# Shaping a nanobody against a BON domain-containing protein

The starting design is a 120-residue nanobody (VHH), modelled against a helix, a strand and the connecting loop of a BON domain-containing protein from Blastopirellula.

Target sequence: MNAISTELEIMAGEDRRASSDAILTTAARQLLDASGRAELSRLYCAACDGEVVLCGTVPTDTLKLSAVRLVSRLTSVRRVSDFIEVAH

Starting design: EVQLLESGGGEVQPGGSLRLSCAASGFTFSSSSMSWYRQAPGKQREWVSEIDPDGSTEYAESVKGRFTISRDNAKNTLYLQMSSLRAEDTAVYYCAKLGKPGKGTYEKHWGQGTLVTVKP

Residues are numbered sequentially along each chain, without an antibody numbering scheme. All structures and binding outcomes here are computational estimates, and none has been measured.

On the target helix, R69 and R73 form salt bridges with an acidic patch in the binder's CDR2, made of E50, D52 and E58. The binder's framework residues Y37 and W47 also lean on R73, while its L98 rests against target S72. Further along CDR3, G104 and Y106 pair backbone to backbone with the target strand, and K108 hydrogen-bonds to the target backbone at S72, L74 and V77.

Each variant is compared with the template, meaning the best design so far.

## CDR1 at the helix, CDR3 at the strand

What happens when S33Y puts an aromatic ring in CDR1?

Prediction: The substitution is expected to help. Serine only grazes target R69, whereas tyrosine lies against both L65 and R69. Its ring probably supplies a surface that suits leucine and the hydrocarbon stem of arginine. S33Y joins the template.

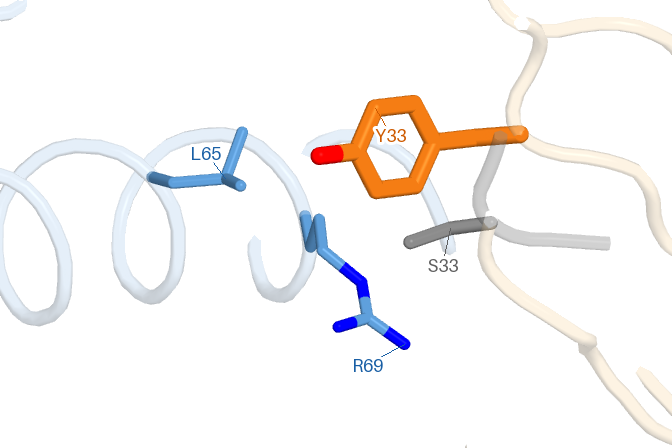
S33Y is shown with the old side chain in gray, the new one in orange, and target L65 and R69 in blue. The close-ups each come from a single predicted structure, whose polar contacts are dashed; the text follows the consensus of the predictions, so the two can differ.

How does T105Y, in CDR3, affect the fit along the strand?

Prediction: It is predicted to strengthen binding. Threonine touches target R79, and tyrosine keeps that contact while also reaching S81, so broader coverage of the strand may be the benefit. T105Y is carried forward.

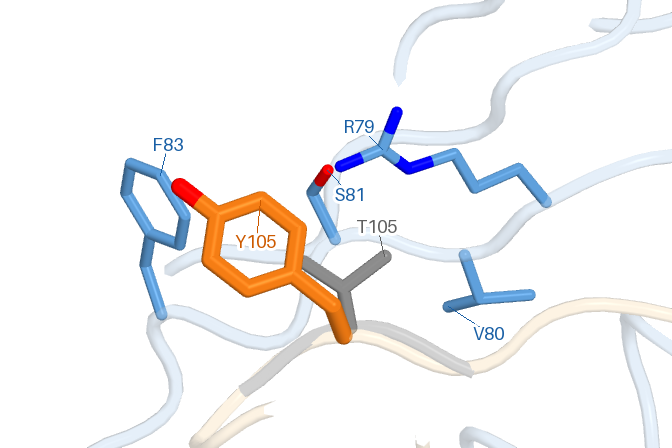
T105Y appears beside target R79, V80, S81 and F83.

What if Y105E places a negative charge near target R79?

Prediction: Predicted binding is reduced. Glutamate gives up the ring's contacts with target R79 and S81 and merely brushes V80. No salt bridge to R79 forms, a reminder that nearby opposite charges need not pair. Binder E58 regains a bridge to target R73 that the template has lost, but Y105 stays.

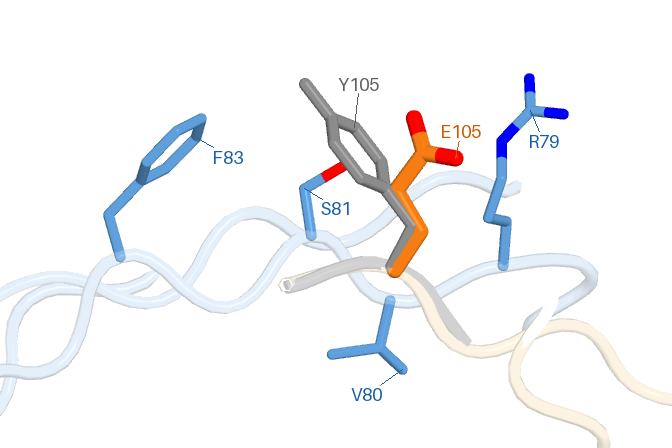
Y105E is drawn with target R79, V80, S81 and F83.

What does Y33N+L98R do to the binder surface facing the helix?

Prediction: The pair is expected to hurt greatly. In the template, Y33 covers target L65 and R69, and L98 meets target S72. The variant cannot be placed reliably, so its contacts are unknown. Losing the ring or bringing a positive charge toward the helix's arginines could each be costly. Neither substitution is kept.

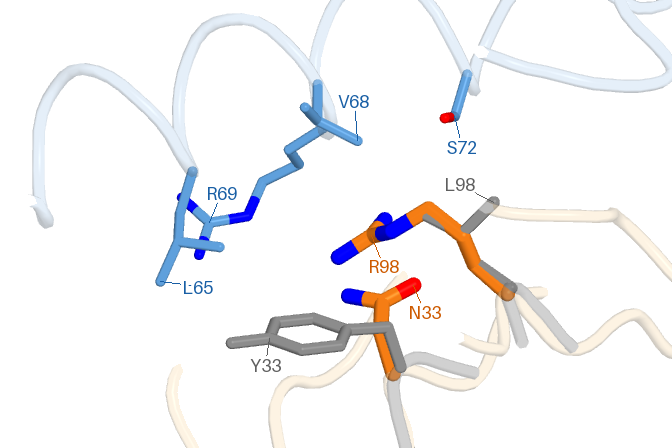
Y33N+L98R is shown with target L65, V68, R69 and S72.

How does CDR3 respond when Y105W+Y106V replaces its neighbouring tyrosines?

Prediction: This variant is predicted to impair binding severely. W105 still meets target R79 but not S81. Binder Y106 sits against target V68 and D82 and bonds to the backbone of V80, whereas valine touches only S72. Binder G104 picks up a backbone bond to V80, and the binder's Y33, Y37 and L98 lose helix contacts. That suggests a shifted interface, though neither substitution can be blamed alone. The template stands.

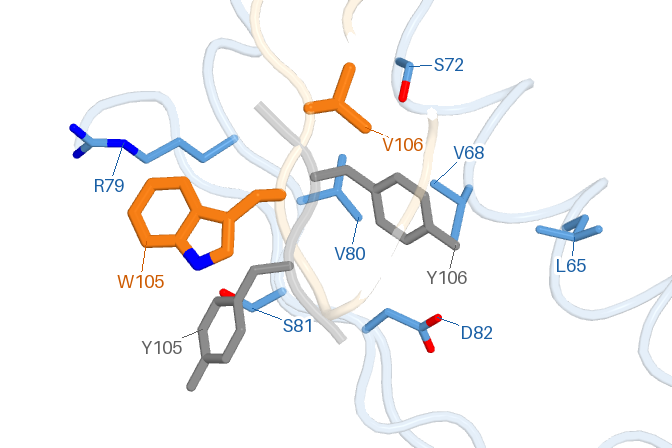
Y105W+Y106V is shown among target residues including V68, S72, R79, V80, S81 and D82.

## CDR2 and CDR3 around the target's arginines

Does it matter if D52L removes a negative charge from CDR2?

Prediction: Predicted binding is essentially unchanged. Leucine loses aspartate's salt bridge with target R69 but still lies against that residue. Elsewhere, binder E58 gains its bridge to target R73 and binder Y33 loses touch with target L65. The bridge from position 52 appears dispensable here, but with no clear gain D52 remains.

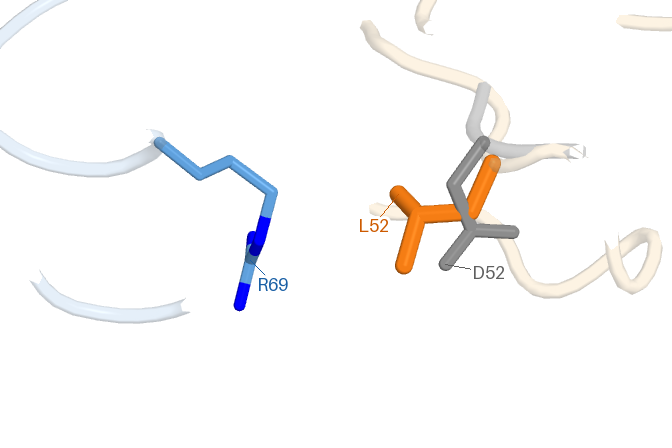
D52L is drawn next to target R69.

What follows when L98G puts glycine near the start of CDR3?

Prediction: It is predicted to weaken binding sharply. The leucine side chain that rests on target S72 is gone, and no dependable binding arrangement emerges. Glycine may leave a gap or make CDR3 too flexible to hold its shape. The template keeps L98.

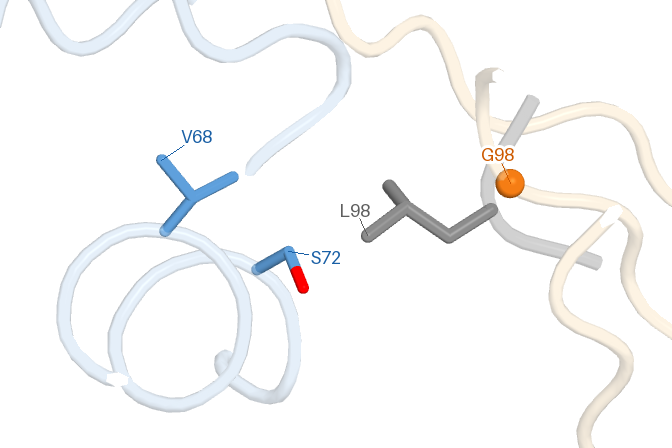
L98G appears with target V68 and S72.

How does the target helix receive the large ring of E50W?

Prediction: Predicted binding is greatly reduced. Glutamate forms salt bridges with target R69 and R73, while tryptophan only leans on R69. A bulky, mostly nonpolar ring probably fits poorly where a slimmer polar side chain can engage R73. The variant is set aside.

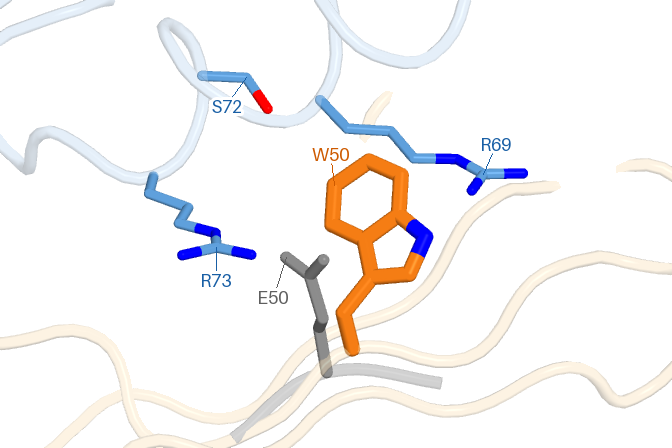
E50W is shown facing target R69, S72 and R73.

What results when D52W+Y106A adds a ring to CDR2 and takes one from CDR3?

Prediction: The combination is expected to hurt badly. W52 touches target R69 without the former salt bridge. A106 keeps the backbone bond to target V80 but loses tyrosine's contacts with V68 and D82, and binder W110 parts from target T75. Gains between binder E58 and target R73, and binder P101 and target L65, do not compensate. The missing tyrosine is a plausible cause, but it is not tested alone. Neither change is adopted.

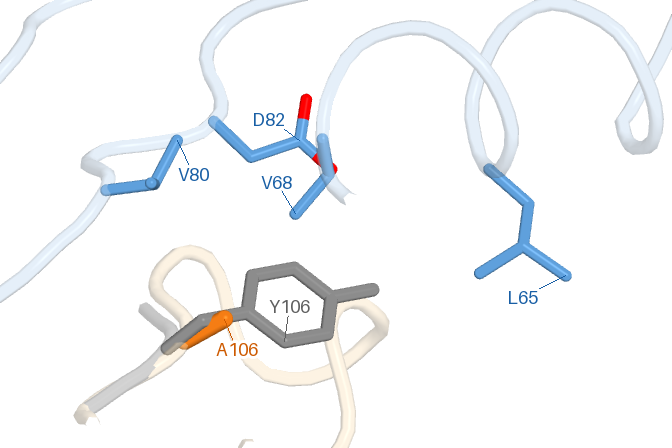
Y106A is drawn with target L65, V68, V80 and D82.

What does a small amide do on the strand in Y105N?

Prediction: It is predicted to weaken binding substantially. Asparagine stays against target R79 and replaces the ring's contact with S81 by a hydrogen bond. These contacts do not explain so large a drop, but they show that an added hydrogen bond is no guarantee of a gain. Y105 is retained.

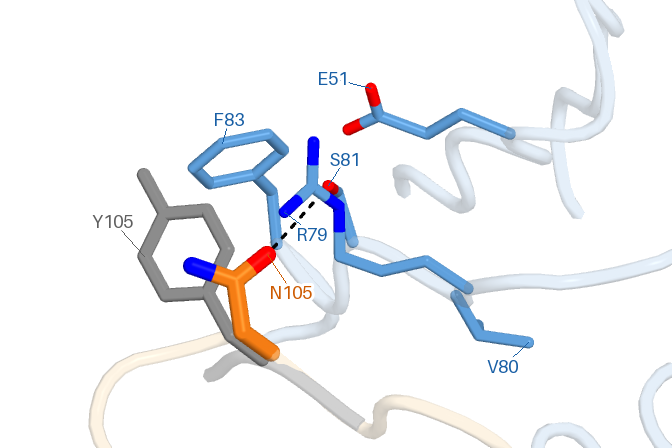
Y105N appears with the target's E51, R79, V80, S81 and F83.

And what about a long, positively charged side chain, as in Y105R?

Prediction: This substitution is predicted to impair binding. Arginine touches target R79 but loses S81, and repulsion between the neighbouring positive charges may add to the cost. Binder E58 bridges to target R73 again, yet the template stays ahead.

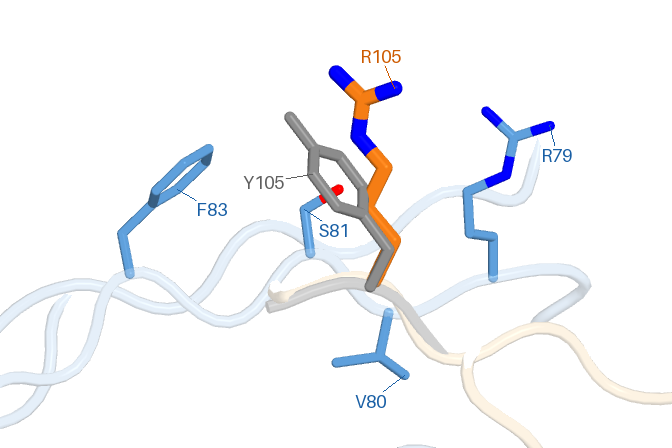
Y105R is shown alongside target R79, V80, S81 and F83.

What happens when E50Q keeps the side chain's shape but removes its charge?

Prediction: Predicted binding is improved. In place of glutamate's salt bridges, glutamine lies against target R69 and hydrogen-bonds to R73, while binder E58 regains its bridge to R73. Read alongside E50W, this suggests that position 50 needs modest size and polarity more than charge. E50Q enters the template, joining S33Y and T105Y.

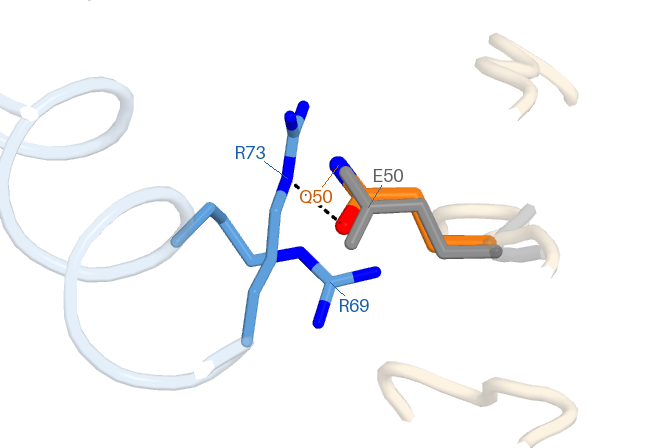
E50Q is drawn with target R69 and R73.

## CDR3 along the loop and strand

How does G104T+K108I affect the stretch of CDR3 that follows the target strand?

Prediction: Predicted binding is sharply reduced. T104 preserves the backbone bond to target D82 and adds contact with F83. I108 touches only target S72, giving up lysine's hydrogen bonds to the backbone of S72, L74 and V77, along with its backbone pairing and contact with R78. The binder's Y37, L98 and W110 also lose contacts. Isoleucine has no amino group on its side chain to offer backbone carbonyls, which could explain the drop, although the substitutions are not separated. Both are left behind.

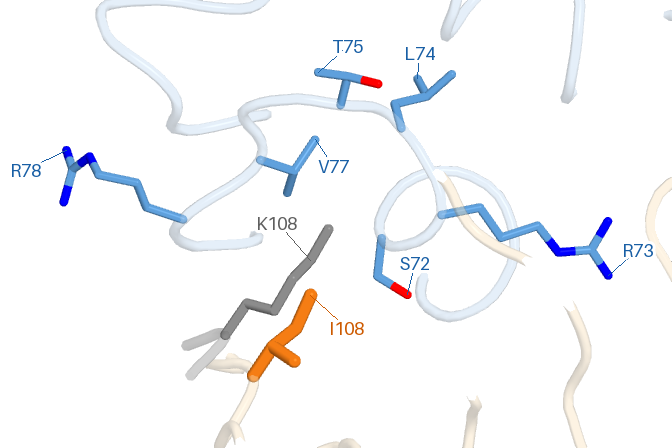
K108I is shown with target S72, R73, L74, T75, V77 and R78.

What comes of G104N+Y105T, which enlarges one CDR3 residue and shrinks the next?

Prediction: Together they are predicted to strengthen binding. N104 keeps the backbone bond to target D82 and reaches F83. T105 touches target R79, as tyrosine does in the current template. The F83 contact may contribute, since threonine trailed tyrosine at 105 earlier, but the gain can be assigned only to the pair. Both are carried forward, returning position 105 to its starting residue.

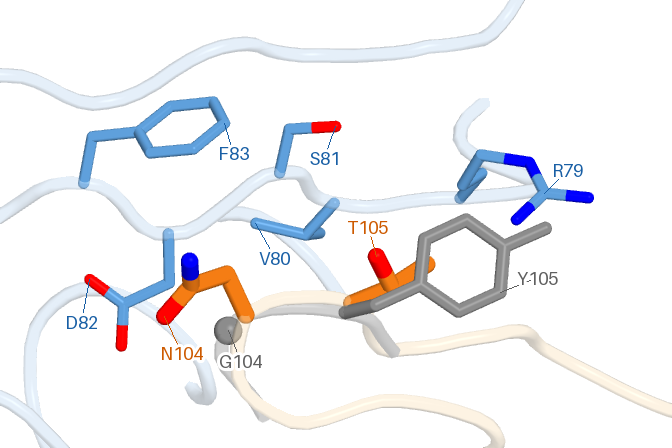
G104N+Y105T appears along target R79, V80, S81, D82 and F83.

## Target R69 and the loop beyond the helix

Does the extra reach of D52E make a difference?

Prediction: Predicted binding stays about the same. Either acid forms a salt bridge with target R69, whose flexible side chain can probably accommodate both lengths. The template retains D52.

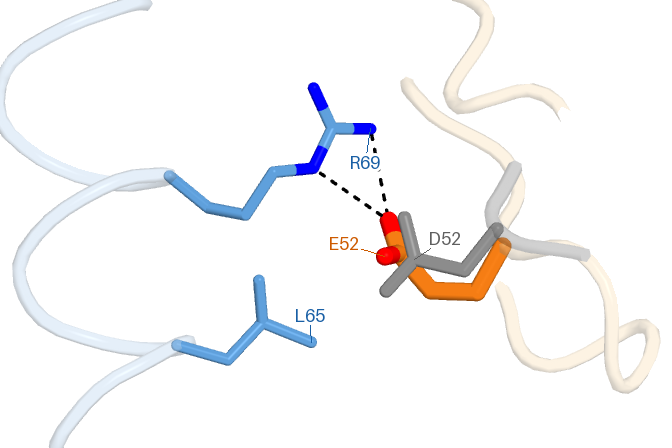
D52E is drawn near target L65 and R69.

How does a branched hydrocarbon compare with the ring in Y33I?

Prediction: The substitution is expected to hurt. Isoleucine touches target R69 but no longer reaches L65. Binder D52 gains contact with R69, but hydrogen bonds disappear between the binder's M34 backbone and R69, and between its Q50 and target R73. Tyrosine's length and flat shape seem to matter beyond hydrophobicity, and Y33 stays.

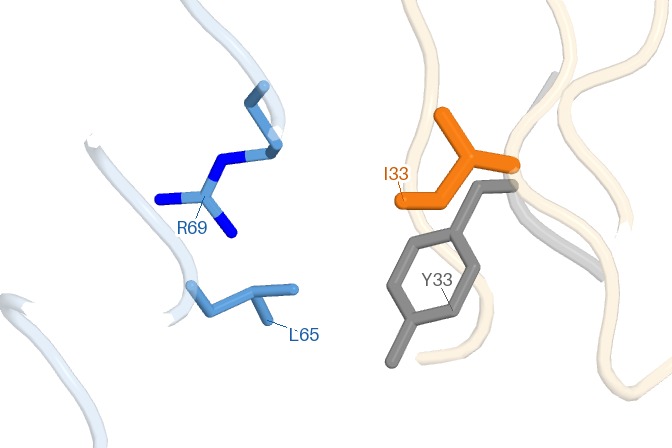
Y33I is shown against target L65 and R69.

What if D52Y+K108A replaces an acid in CDR2 and a base in CDR3?

Prediction: The pair is predicted to impair binding greatly. It removes the charge that pairs with target R69 and the amino group that bonds to the target loop, and the modelled complex is too uncertain to describe. The tolerance seen at binder position 52 casts suspicion on K108A, but tyrosine at 52 is never tested alone. The template is unchanged.

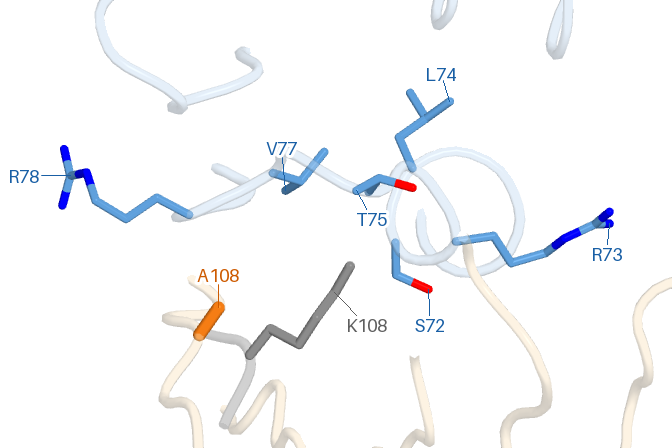
K108A appears with target S72, R73, L74, T75, V77 and R78.

## The interface as a whole

The best design in the series differs from the start by S33Y+E50Q+G104N. Its predicted binding is greatly improved, and its interface is modelled with confidence.

Final design: EVQLLESGGGEVQPGGSLRLSCAASGFTFSSSYMSWYRQAPGKQREWVSQIDPDGSTEYAESVKGRFTISRDNAKNTLYLQMSSLRAEDTAVYYCAKLGKPGKNTYEKHWGQGTLVTVKP

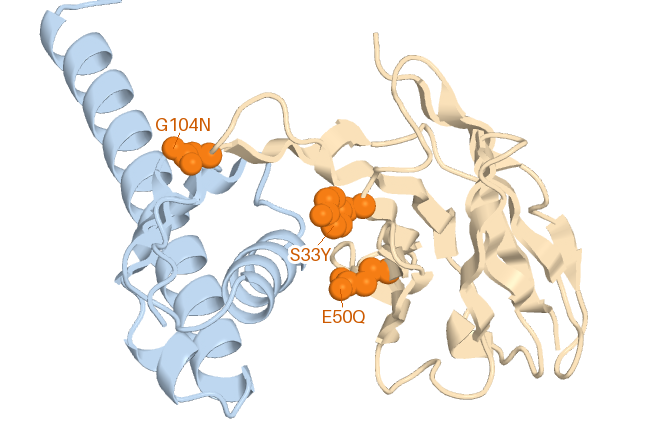
The final complex is shown with the target in pale blue, the binder in pale orange, and side chains that differ from the start as orange spheres.

Against the target helix, the predictions favor a binder with tyrosine at 33 to span target L65 and R69, glutamine at 50 to engage R69 and R73, and leucine at 98 against S72. The binder's Y37, W47 and E58 complete the surroundings of R73. Binder position 52 is more forgiving, accepting aspartate, glutamate or leucine.

Along the target's loop and strand, they favor intact backbone pairing, with the binder's Y106 against target V68 and D82 and its K108 bonded to the loop backbone, although the evidence for both comes from paired substitutions. Binder positions 104 and 105 are best chosen together: tyrosine leads at 105 beside G104, but N104 with T105 is predicted to do better still.

The changes to avoid in the binder are tryptophan at 50, glycine at 98, serine or isoleucine at 33, and glutamate, arginine or asparagine at 105. Although this target surface is rich in arginine, the predictions favor well-fitted side chains and backbone hydrogen bonds over simply adding negative charge.